User: The target is a carrier domain-containing protein from the Rhizobium/Agrobacterium group, possibly just one domain of it.

Its sequence: MLDVRSIIRFSLEQSGLGPTRIAEVLAGSQMFGATGILNSLELVHFVARLSEELNIDVFTFMSDLDITSSTAFQSIDDLSRFIESKVNRAA

The starting nanobody, numbered sequentially like the target: EVQLVESGGGLVQAGGSLRLSCAASGRTSDISIAGWFRQAPGKERTFVARIIISSGSTYYADSVKGRFTISRDNAKNTVYLQMNSLKPEDTAIYYCAALTIYDDGSWPIYWGQGTQVTVSS

This is the structural model for those sequences.
């Protein structure tokens, strides 16, 4: 298994989320949106940190069409698939 | 909708300094991250630096760390790139970029038209 969940957990921690909200994300709760765990500011810092952990600049990371549809941030499973596609595409 | 206009490019000798400006207009309050890219002749456009507008947090490409500084003046809706110790390999068209977040969940990226920087040896 690619260690994507550890990268996500670390990036959430660096964005200021406490352990309860991190656990909710890791359990599959909606990450962004009206009922999402992260607010807009938290999400900005999260994606910036996540992109850095993946060695991809944040503009390139966010330029994918999946993000404009909010699909990548619906759940940790969707985000994990998005990250895997970016890593495989860059290789 | 956001419009970005770069300025401050020009010809400079190696070892010199130059400051680029990127003035934003339109829905500037939705800009979350601003940054700079550059494209050298015959090369792909590459990342230079970004700044998170709300916090001022910065991140740089390795090739420019210690020589370039990104900053912002939120009152003027302007982002700067201070370039010191310039080298001929810094010669490129420099583009400003802005990542916005809209309420509909879209995250469009806006680009300026670029400003030429030429570093002579």
């Amino acid at each position: 298994m690619l260690d994507v969940r550890s990268i996500i957990r670390f990036s959430l921690e660096q964005s200021g989320l406490g352990p309860t909200r991190i656990a909710e994300v890791l359990a599959g709760s909606q990450m962004f949106g009206a009922t999402g765990i992260l607010n807009s500011l938290e999400l900005v810092h999260f994606v910036a940190r996540l992109s850095e952990e993946l060695n991809i600049d944040v503009f390139t990371f966010m330029s994918d069409l999946d993000i404009t549809s909010s699909t990548a941030f619906q759940s940790i499973d969707d985000l994990s698939r998005f990250i895997e596609s970016k890593v495989n595409r860059a290789a | 909708e956001v419009q970005l206009v770069e300025s401050g490019g020009g010809l400079v000798q190696a070892g010199g300094s130059l400051r680029l400006s990127c003035a934003a207009s339109g829905r500037t309050s939705d800009i979350s991250i601003a940054g700079w890219f550059r494209q050298a002749p015959g090369k792909e456009r590459t990342f230079v630096a970004r700044i998170i507008i709300s916090s001022g947090s910065t991140y740089y490409a390795d090739s420019v760390k210690g020589r370039f500084t990104i900053s912002r003046d939120n009152a003027k809706n302007t982002v700067y790139l201070q370039m010191n110790s310039l080298k001929p390999e810094d010669t490129a068209i420099y583009y400003c970029a802005a990542l916005t977040i809209y309420d509909d969940g879209s995250w469009p990226i806006y680009w300026g038209q670029g400003t030429q920087v030429t570093v002579s040896s």

Where is the site?

Advisor: It is a mostly helical surface where the target's hydrophobic Leu43, Val44, Val58, Phe59 and Met62 lie near its polar His45 and Glu52. All structures and binding effects here are computed, not measured.

User: What does I53L+I101L do in the first round?

Advisor: The pair is predicted to strengthen binding and becomes the parent sequence. In CDR3, Ile101 rests on the target's Val44, whereas Leu101 only grazes Phe32, Ser40 and Val44. Binder position 53 has no steady contact either way. The contacts don't explain the gain, and neither mutation can be credited alone.

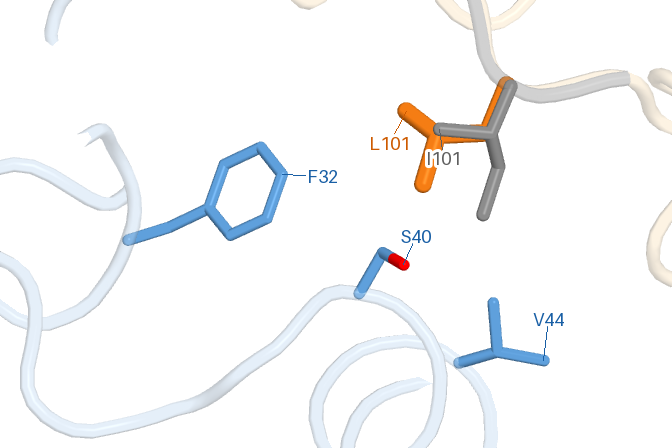
I101L beside the target's Phe32, Ser40 and Val44, with the old side chain gray, the new one orange and target residues blue. These views use one predicted model apiece and draw its polar contacts as dashes; the text follows the consensus of the predictions, so the two can differ.

User: What about I52Y?

Advisor: It is predicted to weaken binding greatly, so the parent sequence stays. CDR2's Ile52 lies against the target's His45 and Ala48, while tyrosine meets Val44 and Ala48. The binder loses both Arg50's salt bridge to Glu52 and Ser55's hydrogen bond to His45, suggesting that the bulky ring displaces its polar neighbors.

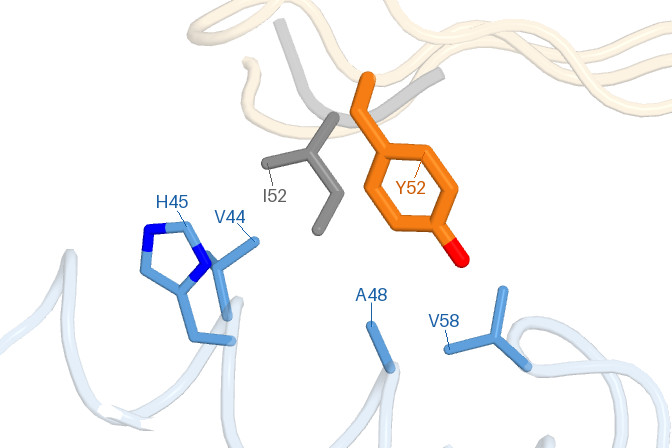
I52Y with the target's Val44, His45, Ala48 and Val58.

User: And A97V?

Advisor: Predicted binding is essentially unchanged, and Ala97 stays. Either side chain meets the target's Phe59. The binder's Phe47 and Arg50 now reach that ring too, with no evident benefit.

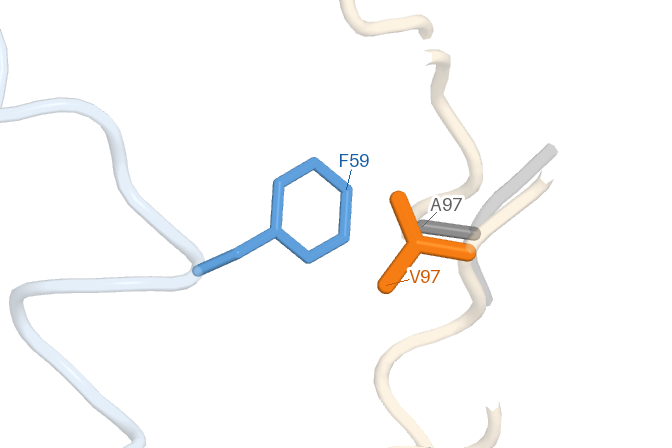
A97V next to the target's Phe59.

User: How does L101P fare?

Advisor: This mutation is predicted to weaken binding and is dropped. Proline sits against the target's Val44, which leucine only brushes, so the contacts don't explain the loss. Its rigid backbone may suit CDR3 poorly.

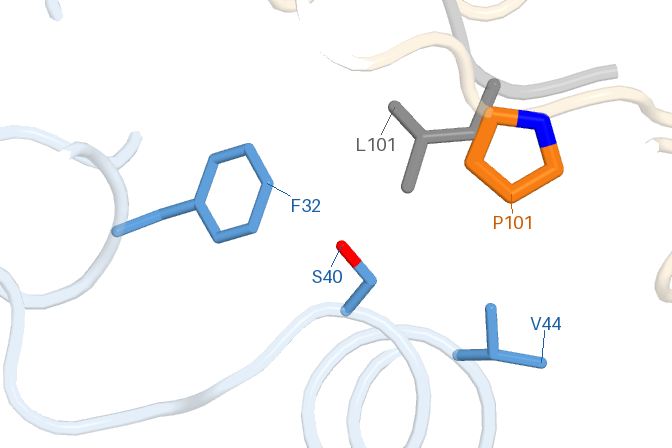
L101P near the target's Phe32, Ser40 and Val44.

User: What comes of A34V+L53I?

Advisor: Predicted binding holds about level, so neither is kept. Binder residue 34 skims the target's Phe59 as alanine or valine, and residue 53 still has no steady partner.

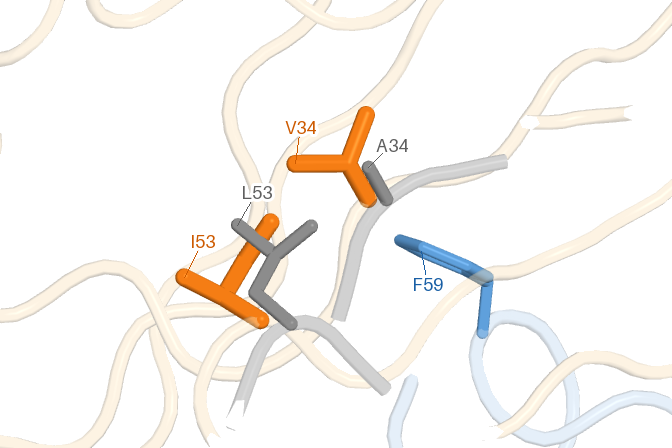
A34V+L53I, with the target's Phe59.

User: And I52V+W107Y?

Advisor: No real change in binding is predicted, and the parent sequence stands. Val52 touches the target more lightly than isoleucine, and the hydrogen bond to His45 passes from the binder's Ser55 to Ser54. Trp107 covers the target's Leu43, Val44, Val47 and Met62; tyrosine keeps Met62 and picks up Asp66 and Phe73. Another aromatic ring seems tolerable, at least in this pairing.

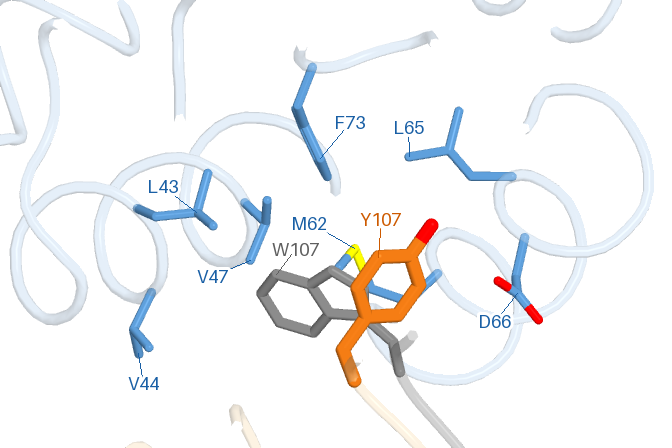
W107Y among the target's Leu43, Val44, Val47, Met62, Asp66 and Phe73.

User: What happens with G35I+G105Y?

Advisor: Together they are predicted to weaken binding sharply and are discarded. The binder's Gly35 and Gly105 lie just within reach of the target's Phe59 and Ser69, respectively. After the change, the complex cannot be modelled reliably. Either site may need glycine's small size or flexibility.

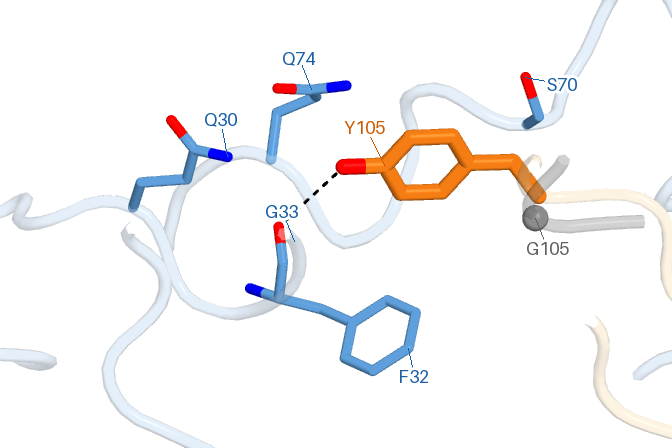
G105Y with the target's Gln30, Phe32, Gly33, Ser70 and Gln74.

User: What does Y59L do?

Advisor: Leucine here is predicted to strengthen binding, and it joins the parent sequence. Both side chains at this CDR2 position lean on the target's Glu52, so the contacts offer no clear reason. The smaller one may fit better near the salt bridge.

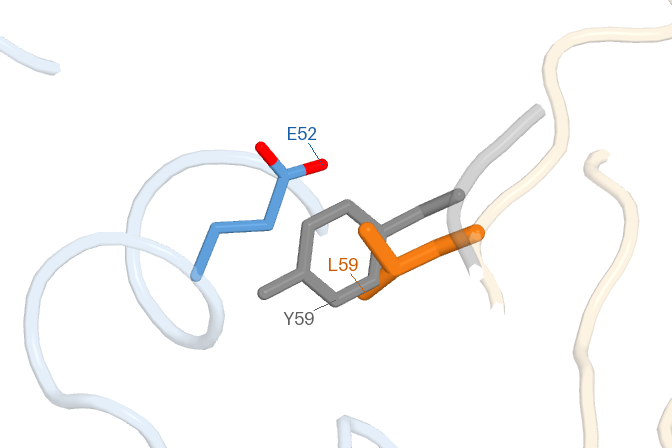
Y59L beside the target's Glu52.

User: How about S32R+I52V?

Advisor: This combination is predicted to strengthen binding, and both mutations carry forward. CDR1's Arg32 meets the target's Val44 as serine does, perhaps offering more surface through its long aliphatic stem. Val52 eases away from His45 and Ala48, and the binder's Ser54 again takes over the His45 hydrogen bond. Neither mutation is tested alone.

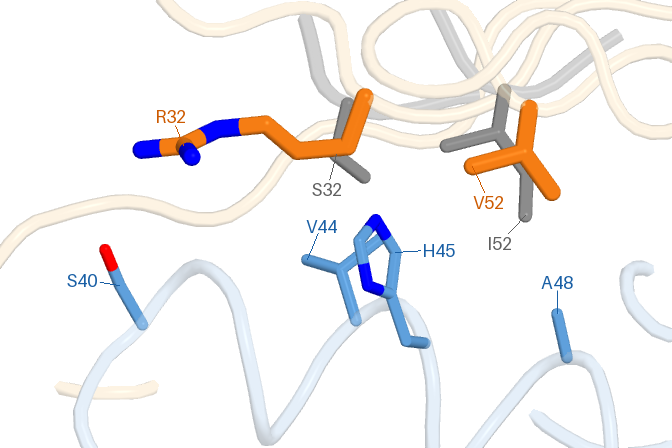
S32R+I52V with the target's Ser40, Val44, His45 and Ala48.

User: And R32N+L59Y?

Advisor: They are predicted to weaken binding substantially, so neither stays. Asn32 still touches the target's Val44, and Tyr59 keeps Glu52 while adding a hydrogen bond to the target's Asn55. The loss fits the earlier preference for leucine, though asparagine may contribute.

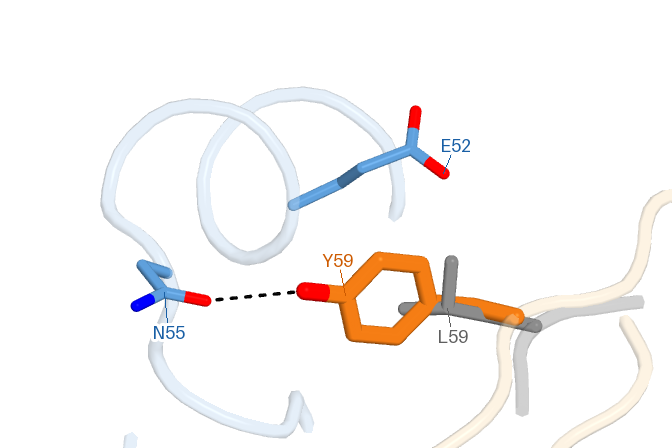
L59Y with the target's Glu52 and Asn55.

User: What of R32Y+S106M?

Advisor: The pair is predicted to weaken binding and is set aside. Tyr32 reaches the target's Leu41 as well as Val44, while binder residue 106 only skims Ser70 in either form. The contacts don't account for the loss.

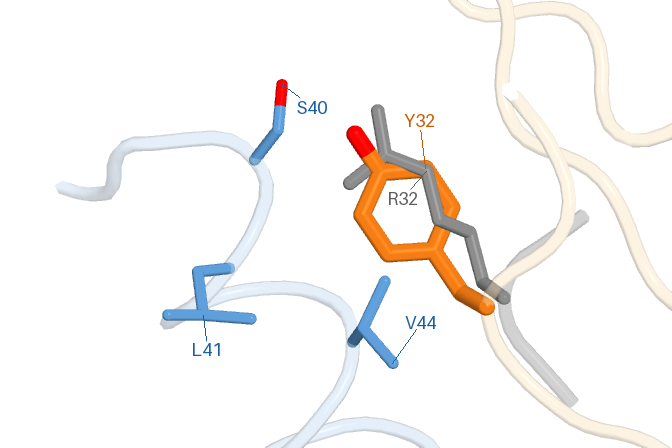
R32Y near the target's Ser40, Leu41 and Val44.

User: How does S55T+W107L do?

Advisor: It is predicted to weaken binding severely, leaving the parent sequence in place. Thr55 sits more firmly on the target's His45 than serine does. Leu107 keeps Met62 and finds Phe73, but gives up tryptophan's contacts with Leu43, Val44, Val47 and Ser69. Since tyrosine seems tolerated, losing the broad aromatic face is a plausible cause, though Thr55 may share the blame.

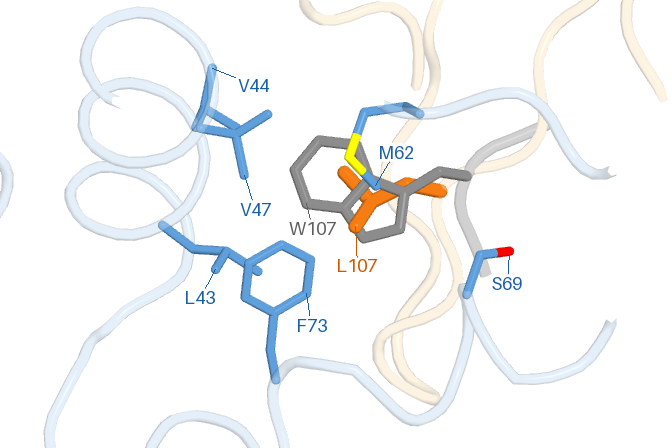
W107L among the target's Leu43, Val44, Val47, Met62, Ser69 and Phe73.

User: And I33L?

Advisor: This swap is predicted to weaken binding, so Ile33 remains. Isoleucine spans the target's Val44, Val58 and Phe59, whereas leucine holds only Val58. The two are equally large, so the position of the branch probably matters.

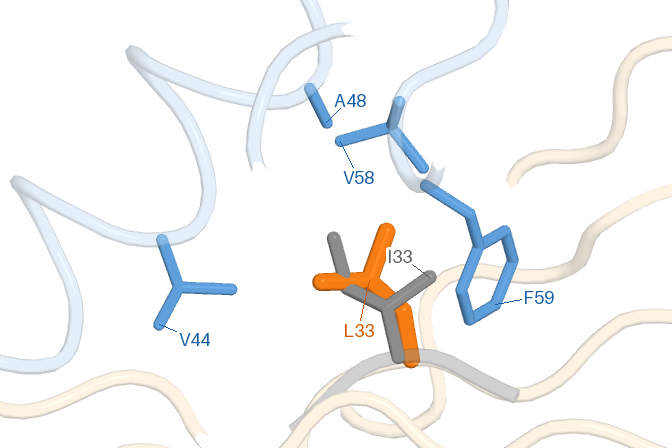
I33L with the target's Val44, Val58 and Phe59.

User: What does G105E+I109V do?

Advisor: These mutations are predicted to weaken binding and are not retained. Glu105 presses on the target's Phe32, which glycine merely brushes, and the shorter Val109 keeps Phe59 but loses Ser63. Either a charge against a nonpolar ring or the reduced reach could be responsible.

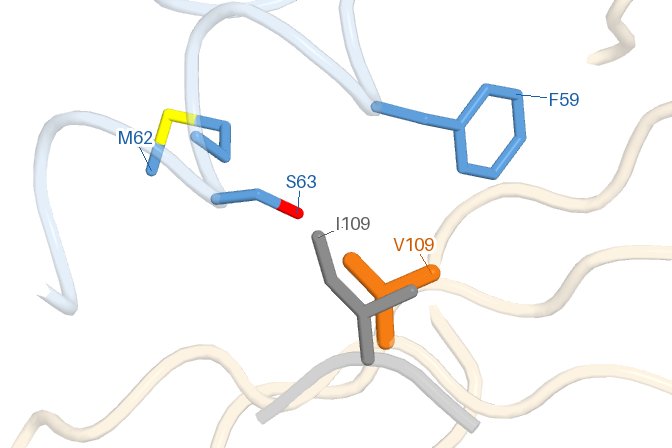
I109V beside the target's Phe59, Met62 and Ser63.

User: And D104S+I109F?

Advisor: They are predicted to weaken binding considerably and are dropped. Binder residue 104 has no steady contact in either form. Phe109 adds the target's Met62 to Phe59 and Ser63, but the nanobody shifts: its Arg32 and Ile33 leave Val44, and Ile33 also leaves Val58. The larger ring may pry CDR1 away, although Asp104 could matter for loop shape.

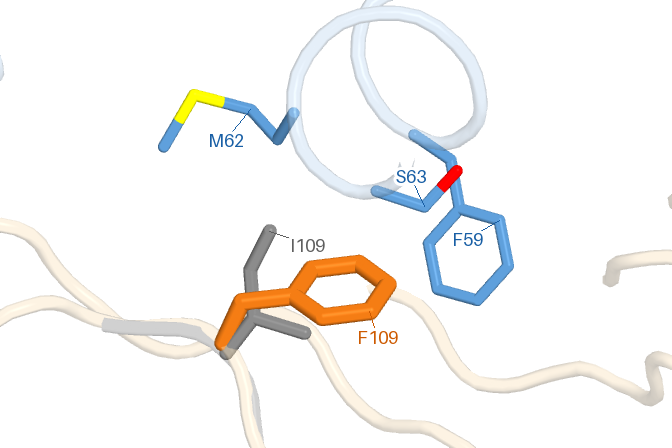
I109F with the target's Phe59, Met62 and Ser63, the old binder laid onto the new pose.

User: What about L99V?

Advisor: Shortening this CDR3 side chain is predicted to weaken binding, so Leu99 stays. Leucine bridges the target's Phe59 and Met62, while valine reaches only Phe59. The binder's Ile33 also loses Phe59, and new contacts from Arg50 and Ile109 apparently don't compensate.

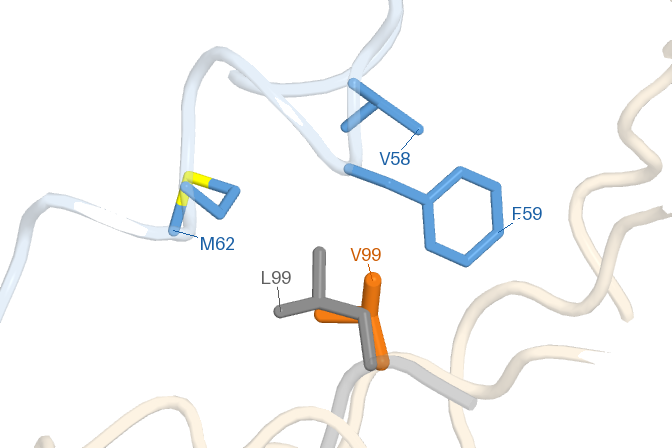
L99V near the target's Val58, Phe59 and Met62.

User: Which design is best overall?

Advisor: The one carrying S32R+I52V+I53L+Y59L+I101L. It is predicted to bind far more strongly than the start, and its modelled interface is confident.

Its sequence: EVQLVESGGGLVQAGGSLRLSCAASGRTSDIRIAGWFRQAPGKERTFVARIVLSSGSTLYADSVKGRFTISRDNAKNTVYLQMNSLKPEDTAIYYCAALTLYDDGSWPIYWGQGTQVTVSS

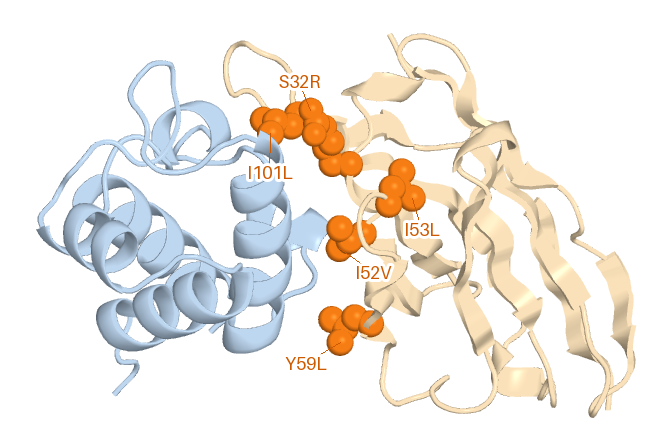
The final complex, with the target pale blue, the binder pale orange and side chains that differ from the start as orange spheres.

User: So what does this target want from a binder?

Advisor: The predictions favor closely fitted hydrophobic side chains around the target's Val44, Val58, Phe59 and Met62: the binder's Ile33, Leu99 and Ile109, supported by Ala97 and the framework's Phe37 and Phe47. They also favor a broad aromatic at binder position 107, where tryptophan covers Leu43 through to Met62.

At the polar edge, the best design keeps Arg50's salt bridge to the target's Glu52 and a serine hydrogen bond to His45. The binder does best with a compact aliphatic at 52 and leucine at 59. Arg32 and Leu101 belong to favored pairs, but their separate contributions are uncertain.

The predictions argue against tyrosine at binder position 52, leucine at 33, valine at 99 and proline at 101. With less certainty, because those mutations come in pairs, they discourage replacing Gly35 or Gly105, resizing Ile109 or putting leucine at 107. Extra contacts alone do not reliably improve predicted binding.